# Side-chain variants of a nanobody against an AraC family regulator

The site on this AraC family transcriptional regulator from Actinomycetes poses a mixed chemical problem: its strands and loops expose aromatic and aliphatic side chains among charged and polar ones. A binder must cover the nonpolar surface without leaving polar groups short of partners. The binder here is a 119-residue nanobody.

Target sequence: MDFDLSPPIGVGPLRIGMTRQSANAALDSFRDLSAVSESDRPGQRIFRPSGLMISIHCMRDMLEAIELGRPSAQTDRVIFRGLDVFAIPARELVQRMGEYTSIEADPDDPASLVVSDLLLSFWRPFTADDEPEEEQGYYFSSVLLARPGYYDTPAQAAERLQQSS

Starting nanobody: QVQLQESGGGLVQPGGSLRLSCAASGFNLSDAANYWVRQAPEKGLEWVSTIYQGDGKTYYKDSVKGRFTVSRDNAKNTLYLQMNSLKPEDAAQYYCATRILGQPPKTYRGQGTQVTVSS

Backbone model:
């Protein structure tokens, strides 16, 4: 199954701004082979057999971010503008995305890549761009799709509030 | 206030064992990717092991596979690294680190604990 990242909207039936209850119902509406219980991690699903993970993050009962974790099998894919974000080497994904927008590494956390113009962030625990067998550092391990304003500074957040009032 | 506090370092002989602990507060470890990195003198940070959120899938740098085991106790909110068959090249300052989901995505790292391996 292809899981298309569509910022700022969401991922398929998962829509930014929906309630926690609706987001959990949307998680259960994906075609999947199985889902893992929420007993230890509310709002998370692991889709078998691929191992694709989807996690929802709600603030004040409103879905504000969707995280997808890299699957171990190619039966499920996470797609952004035609690119399989987990099957392409992280260095190549950064290069291709850099053709469209500014990309910012956190200087205090260089393993974290924020693409605020696209409301996406990509993460891996370490960089291993020349070591393809170190998959946890050769590929990104997760992608997060966020609501508008998720990456605002306090000043930017204040500006956004005044424009909406 | 996210805090990570490592402990359990010390001096061991080659072939010895240590268990490192990382006590976490201000968040739940089960909601984050948790990992160990190490730094030998005059070297960069080197990844050692990761345990992921959710089902707790684990990964290891090849040089430590079979000797090191990462684990998580959700009730104690504590990350562990069991290190067996220690070698001189394992001597380093060991840090636990975590990537917390939320605004914005951020990695936190503790102050570290020293592991010394000498005969």

All structures and binding effects are model predictions and may differ from what experiments would show. Residues are numbered sequentially along each chain, not by an antibody scheme. Each candidate is compared with its parent, the best design so far.

1. Lysine 57 to arginine alters a CDR2 residue that grazes target Ser72. The candidate's predicted grip is far tighter than before, and it becomes the parent. Arg57 hydrogen-bonds to the backbone of target Gly51. In this setting, the broader guanidinium group may reach the backbone more readily than lysine's amine.

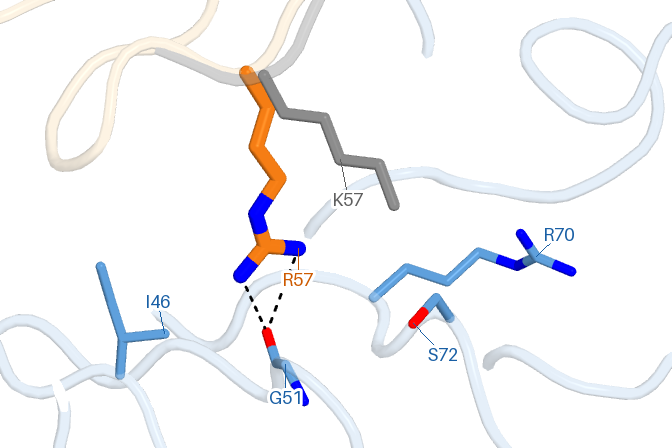
Lysine 57 (gray) to arginine (orange), with target Ile46, Gly51, Arg70 and Ser72 (blue). Throughout, dashed lines are the polar contacts of just the one model drawn; a bond that most other predictions lack is treated as absent in the text.

2. Alanine 33 to tyrosine enlarges a CDR1 residue lying against target Trp123. The prediction is an improvement, and the mutation is kept. Tyr33 contacts target Trp123 and Ser142, plausibly covering more of the strand surface. The pose also shifts, bringing binder Pro104 onto target Tyr150 and breaking the hydrogen bond from binder Gln53 to target Glu67, so the gain may not be purely local.

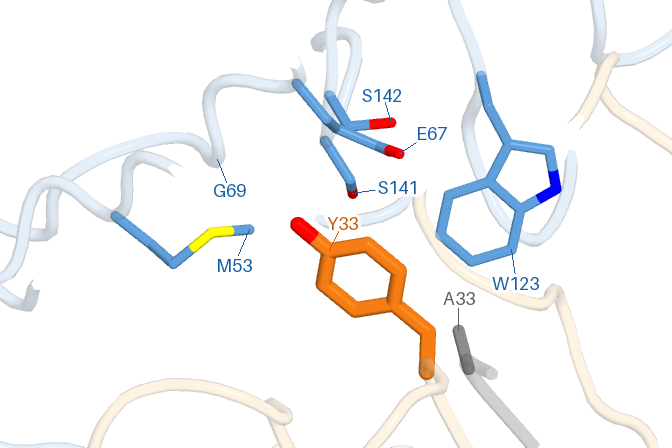
Alanine 33 to tyrosine, with target Met53, Trp123, Ser141 and Ser142.

3. Tyrosine 59 to glutamine replaces a CDR2 ring resting on target Gln136. Computed binding moves downward, and the parent stands. Gln59 only brushes that residue, suggesting that a flexible amide is a poor substitute for the flat ring.

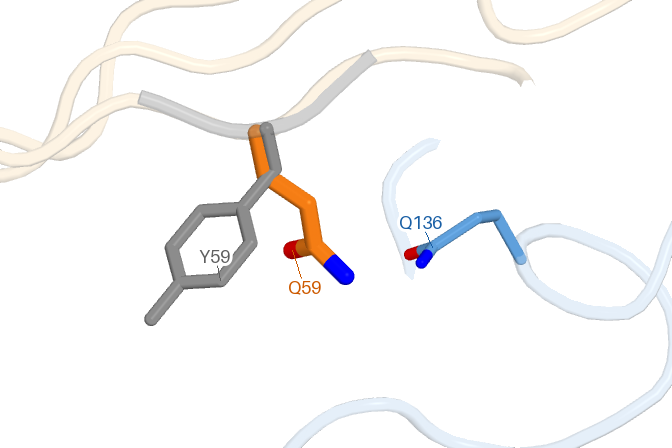
Tyrosine 59 to glutamine beside target Gln136, with the parent overlaid on the new pose.

4. Aspartate 55 to tryptophan changes a CDR2 residue in marginal contact with target Ile46 and Gly51. Predicted affinity goes down, and Asp55 stays. Trp55 merely skims target Ser37, so the bulky indole apparently finds nowhere to bury itself.

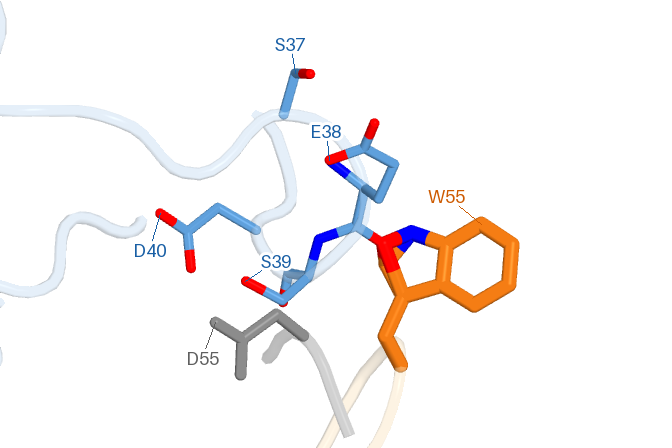
Aspartate 55 to tryptophan near target Ser37 to Asp40, with the parent overlaid on the new pose.

5. Glycine 54 to glutamine adds a side chain where CDR2 just reaches target Ile46. The candidate matches the parent in modelled binding and is not carried forward. Gln54 lies against target Ile46 and Met53, but the cost of ordering a long polar side chain may offset these contacts.

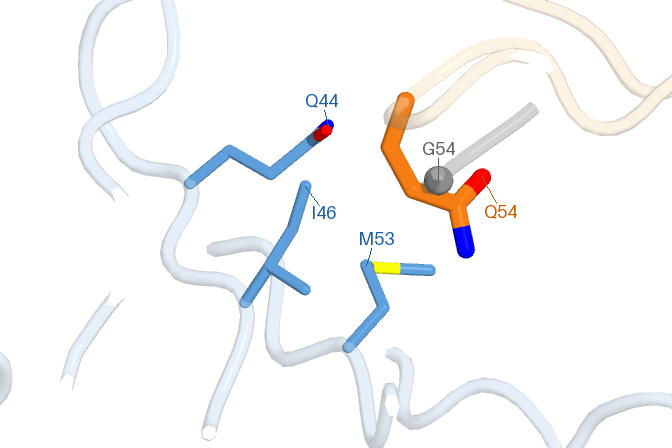
Glycine 54 to glutamine, with target Gln44, Ile46 and Met53.

6. Glutamine 53 to proline replaces a CDR2 residue that lightly touches target Arg41 and Gln44. The model suggests that this greatly enhances recognition, and the candidate becomes the parent. Pro53 sits against target Met53, while binder Asn28 gains contact with target Arg41 and binder Ser30 hydrogen-bonds to target Arg41 and Gln44. A nonpolar ring probably suits the methionine, and may also help seat the neighbouring CDR1.

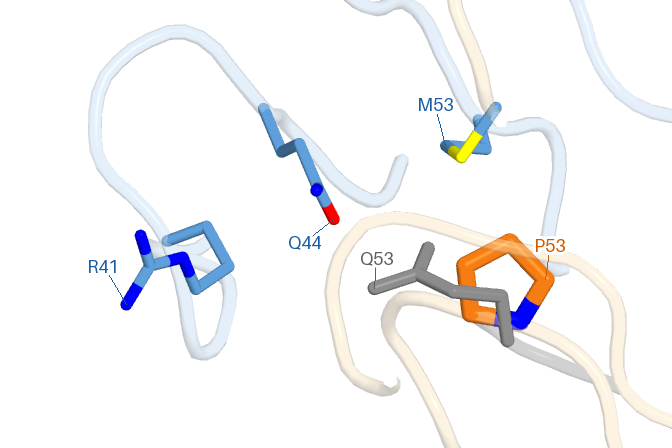
Glutamine 53 to proline, with target Arg41, Gln44 and Met53.

7. Serine 30 to threonine adds a methyl group to the CDR1 residue that bonds to target Arg41 and, through a backbone hydrogen bond, Gln44. The predicted grip is neither tighter nor looser, and Ser30 stays. Thr30 preserves the Arg41 interactions, as suits another hydroxyl side chain, while binder Gly54 picks up a bond to Gln44.

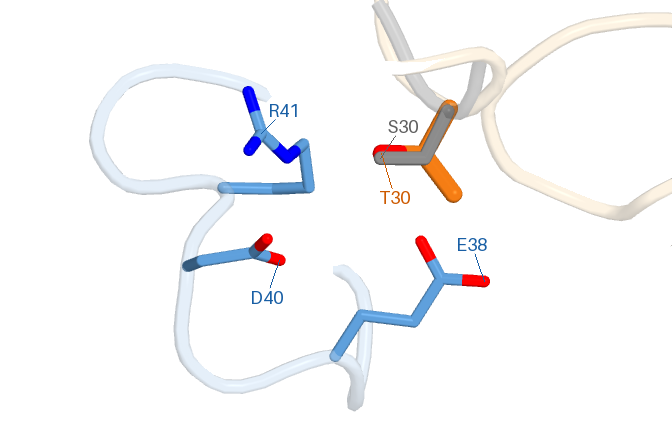
Serine 30 to threonine, with target Glu38, Asp40 and Arg41.

8. Proline 53 to phenylalanine exchanges the ring resting on target Met53 for an aromatic one. The computed result is a neutral change, and proline is retained. Phe53 contacts target Gln44, Met53 and Gly69. Nonpolar character may therefore matter more here than proline's backbone constraint.

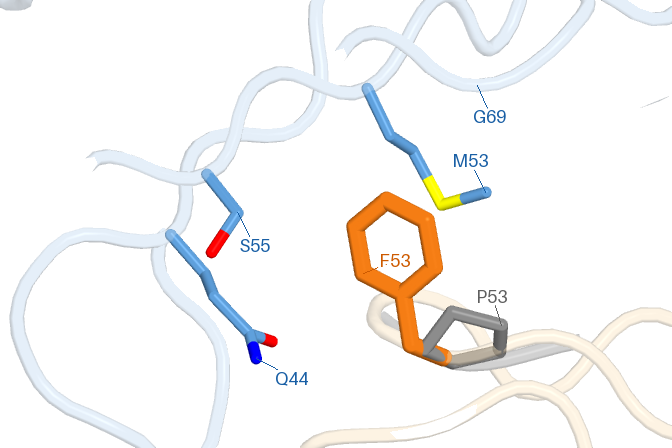
Proline 53 to phenylalanine, with target Gln44, Met53, Ser55 and Gly69.

9. Arginine 99 to tyrosine alters a CDR3 residue that forms a salt bridge with target Glu67 and leans on Trp123. Predicted binding moves in neither direction, and Arg99 stays. Tyr99 hydrogen-bonds to the same glutamate and still meets the tryptophan, suggesting that a donor with a broad surface suffices without a charge.

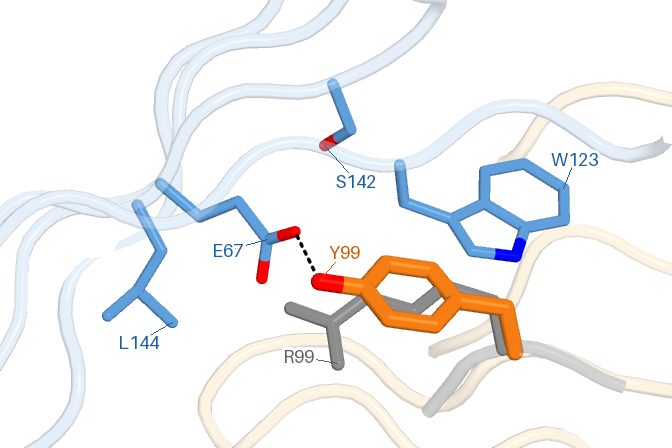
Arginine 99 to tyrosine, with target Glu67, Trp123, Ser142 and Leu144.

10. Aspartate 31 to glutamate lengthens a CDR1 acid that pairs with target Arg41 and hydrogen-bonds to Gln44. Predicted affinity stays about the same, and the parent is retained. Glu31 keeps the salt bridge but loses the Gln44 bond. New hydrogen bonds elsewhere, including binder Asn74 to target Asp40, may compensate.

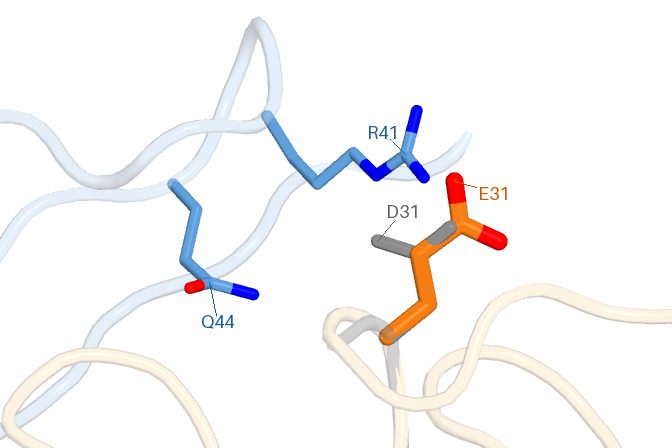
Aspartate 31 to glutamate, with target Arg41 and Gln44.

11. Glycine 102 to glutamate places an acid where the CDR3 backbone hydrogen-bonds to target Glu67 and Tyr150. The candidate is predicted to underperform the parent and is set aside. Of those bonds, only the one to Tyr150 survives, and some CDR1 contacts also lapse. Repulsion from Glu67 or the loss of glycine's backbone freedom could be responsible.

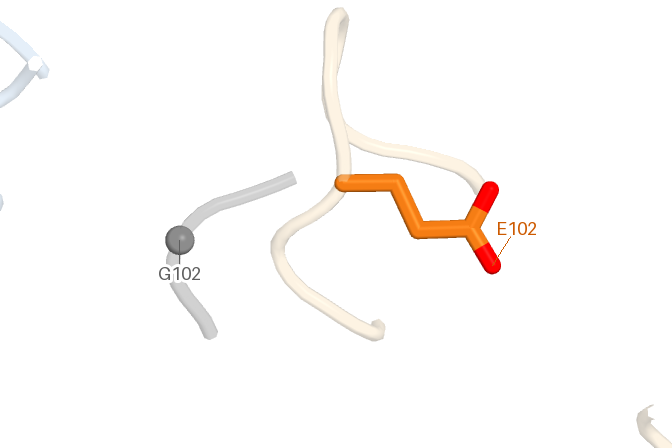
Glycine 102 to glutamate, with the parent overlaid on the new pose and no target residue near enough to draw.

12. Arginine 57 to lysine reverts a residue that now bonds to the backbone of target Gly51 and Arg70 and contacts Pro71 and Ser72. The model suggests little effect on recognition, and Arg57 stays. Lys57 keeps only the Ser72 contact. The contacts do not explain the contrast with candidate 1, although arginine's advantage may depend on the surrounding sequence and pose.

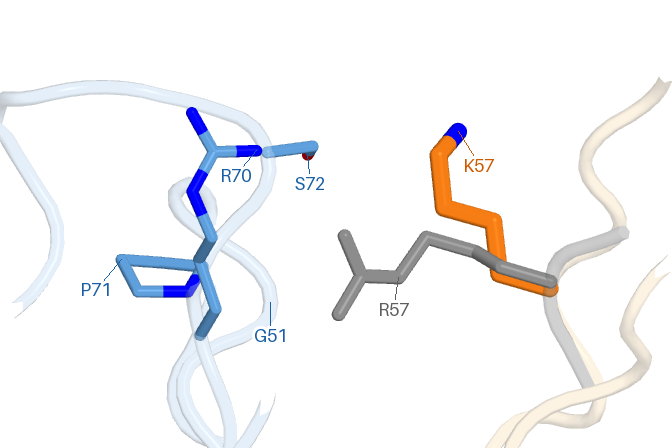
Arginine 57 to lysine, with target Gly51, Arg70, Pro71 and Ser72.

13. Proline 104 to methionine changes a CDR3 residue set against target Tyr150 and Tyr151. The modelled grip is essentially as before, and the mutation is not kept. Met104 touches both tyrosines, which seem to accept either nonpolar partner.

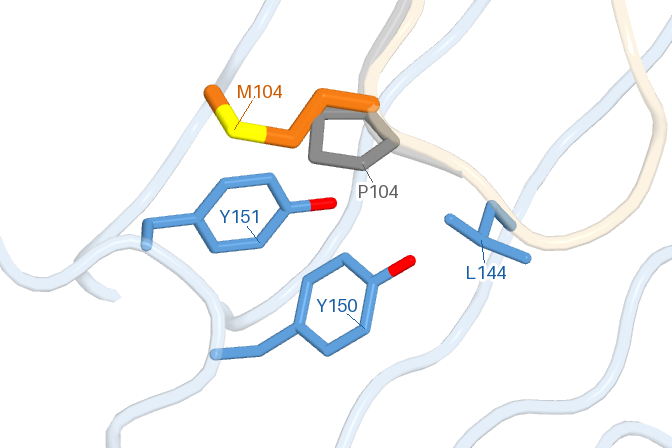
Proline 104 to methionine, with target Leu144, Tyr150 and Tyr151.

14. Serine 30 to tyrosine introduces a ring at the position hydrogen-bonded to target Arg41 and Gln44. The predicted effect is neutral, and the parent stands. Tyr30 rests on Arg41 with neither bond, implying that these bonds contribute little or that ring packing replaces them.

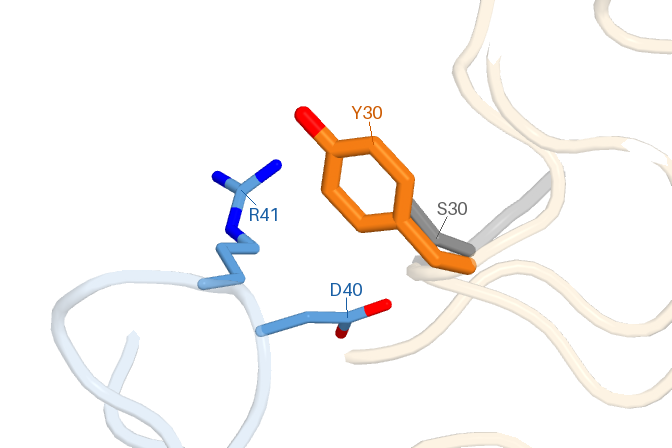
Serine 30 to tyrosine, with target Asp40 and Arg41.

15. Tyrosine 59 to alanine trims the side chain lying on target Gln136 to a methyl group. Computed binding declines, and Tyr59 stays. Ala59 still contacts Gln136, while several CDR1 interactions disappear. Together with candidate 3, this suggests that the breadth of the ring matters more than contact alone.

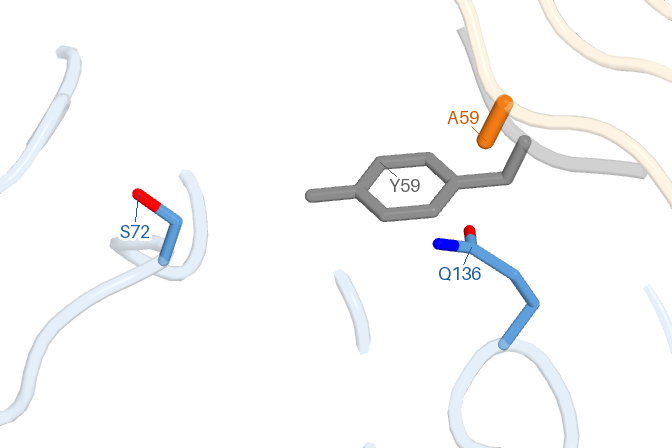
Tyrosine 59 to alanine, with target Ser72 and Gln136.

16. Tyrosine 52 to tryptophan enlarges a CDR2 aromatic that touches and hydrogen-bonds to target Gln136. Predicted affinity holds roughly level, and Tyr52 is retained. Trp52 instead meets target Met53, Gly69 and Arg70, while CDR1 loses some contact with target Arg41. One set of interactions appears to be traded for another of similar worth.

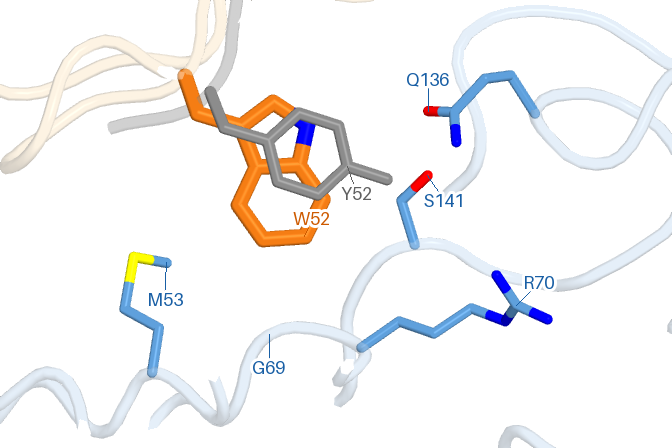
Tyrosine 52 to tryptophan, with target Met53, Gly69, Arg70 and Gln136.

The best design overall is candidate 6, which carries lysine 57 to arginine, alanine 33 to tyrosine and glutamine 53 to proline. It ranks far above the starting nanobody in predicted binding, and its interface is modelled with confidence.

Final nanobody: QVQLQESGGGLVQPGGSLRLSCAASGFNLSDAYNYWVRQAPEKGLEWVSTIYPGDGRTYYKDSVKGRFTVSRDNAKNTLYLQMNSLKPEDAAQYYCATRILGQPPKTYRGQGTQVTVSS

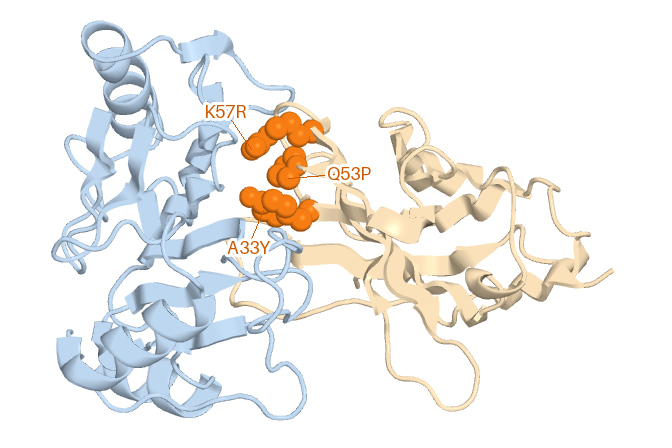
The final complex, with the target in pale blue, the binder in pale orange and the side chains that differ from the start as orange spheres.

Against this target, the predictions favor aromatic and nonpolar cover for the exposed hydrophobic residues. Binder Tyr33, Tyr35 and Trp47 span target Trp123, Pro125 and Phe126, although of these binder positions only 33 is varied here. Proline or phenylalanine at position 53 suits target Met53, and proline or methionine at 104 suits target Tyr150 and Tyr151. Tyrosine is preferred at 59, against target Gln136, whereas 52 accepts tyrosine or tryptophan.

Among polar contacts, the favored designs have arginine or tyrosine at 99 to bond with target Glu67, and glycine at 102 so that the backbone can do likewise. Either acid at 31 pairs with target Arg41, and position 30 is tolerant. Arginine at 57 reaches the target backbone, though lysine does about as well in the final setting. The predictions argue against replacing Tyr59 with a small or flexible side chain, putting tryptophan at 55, or placing glutamate at 102.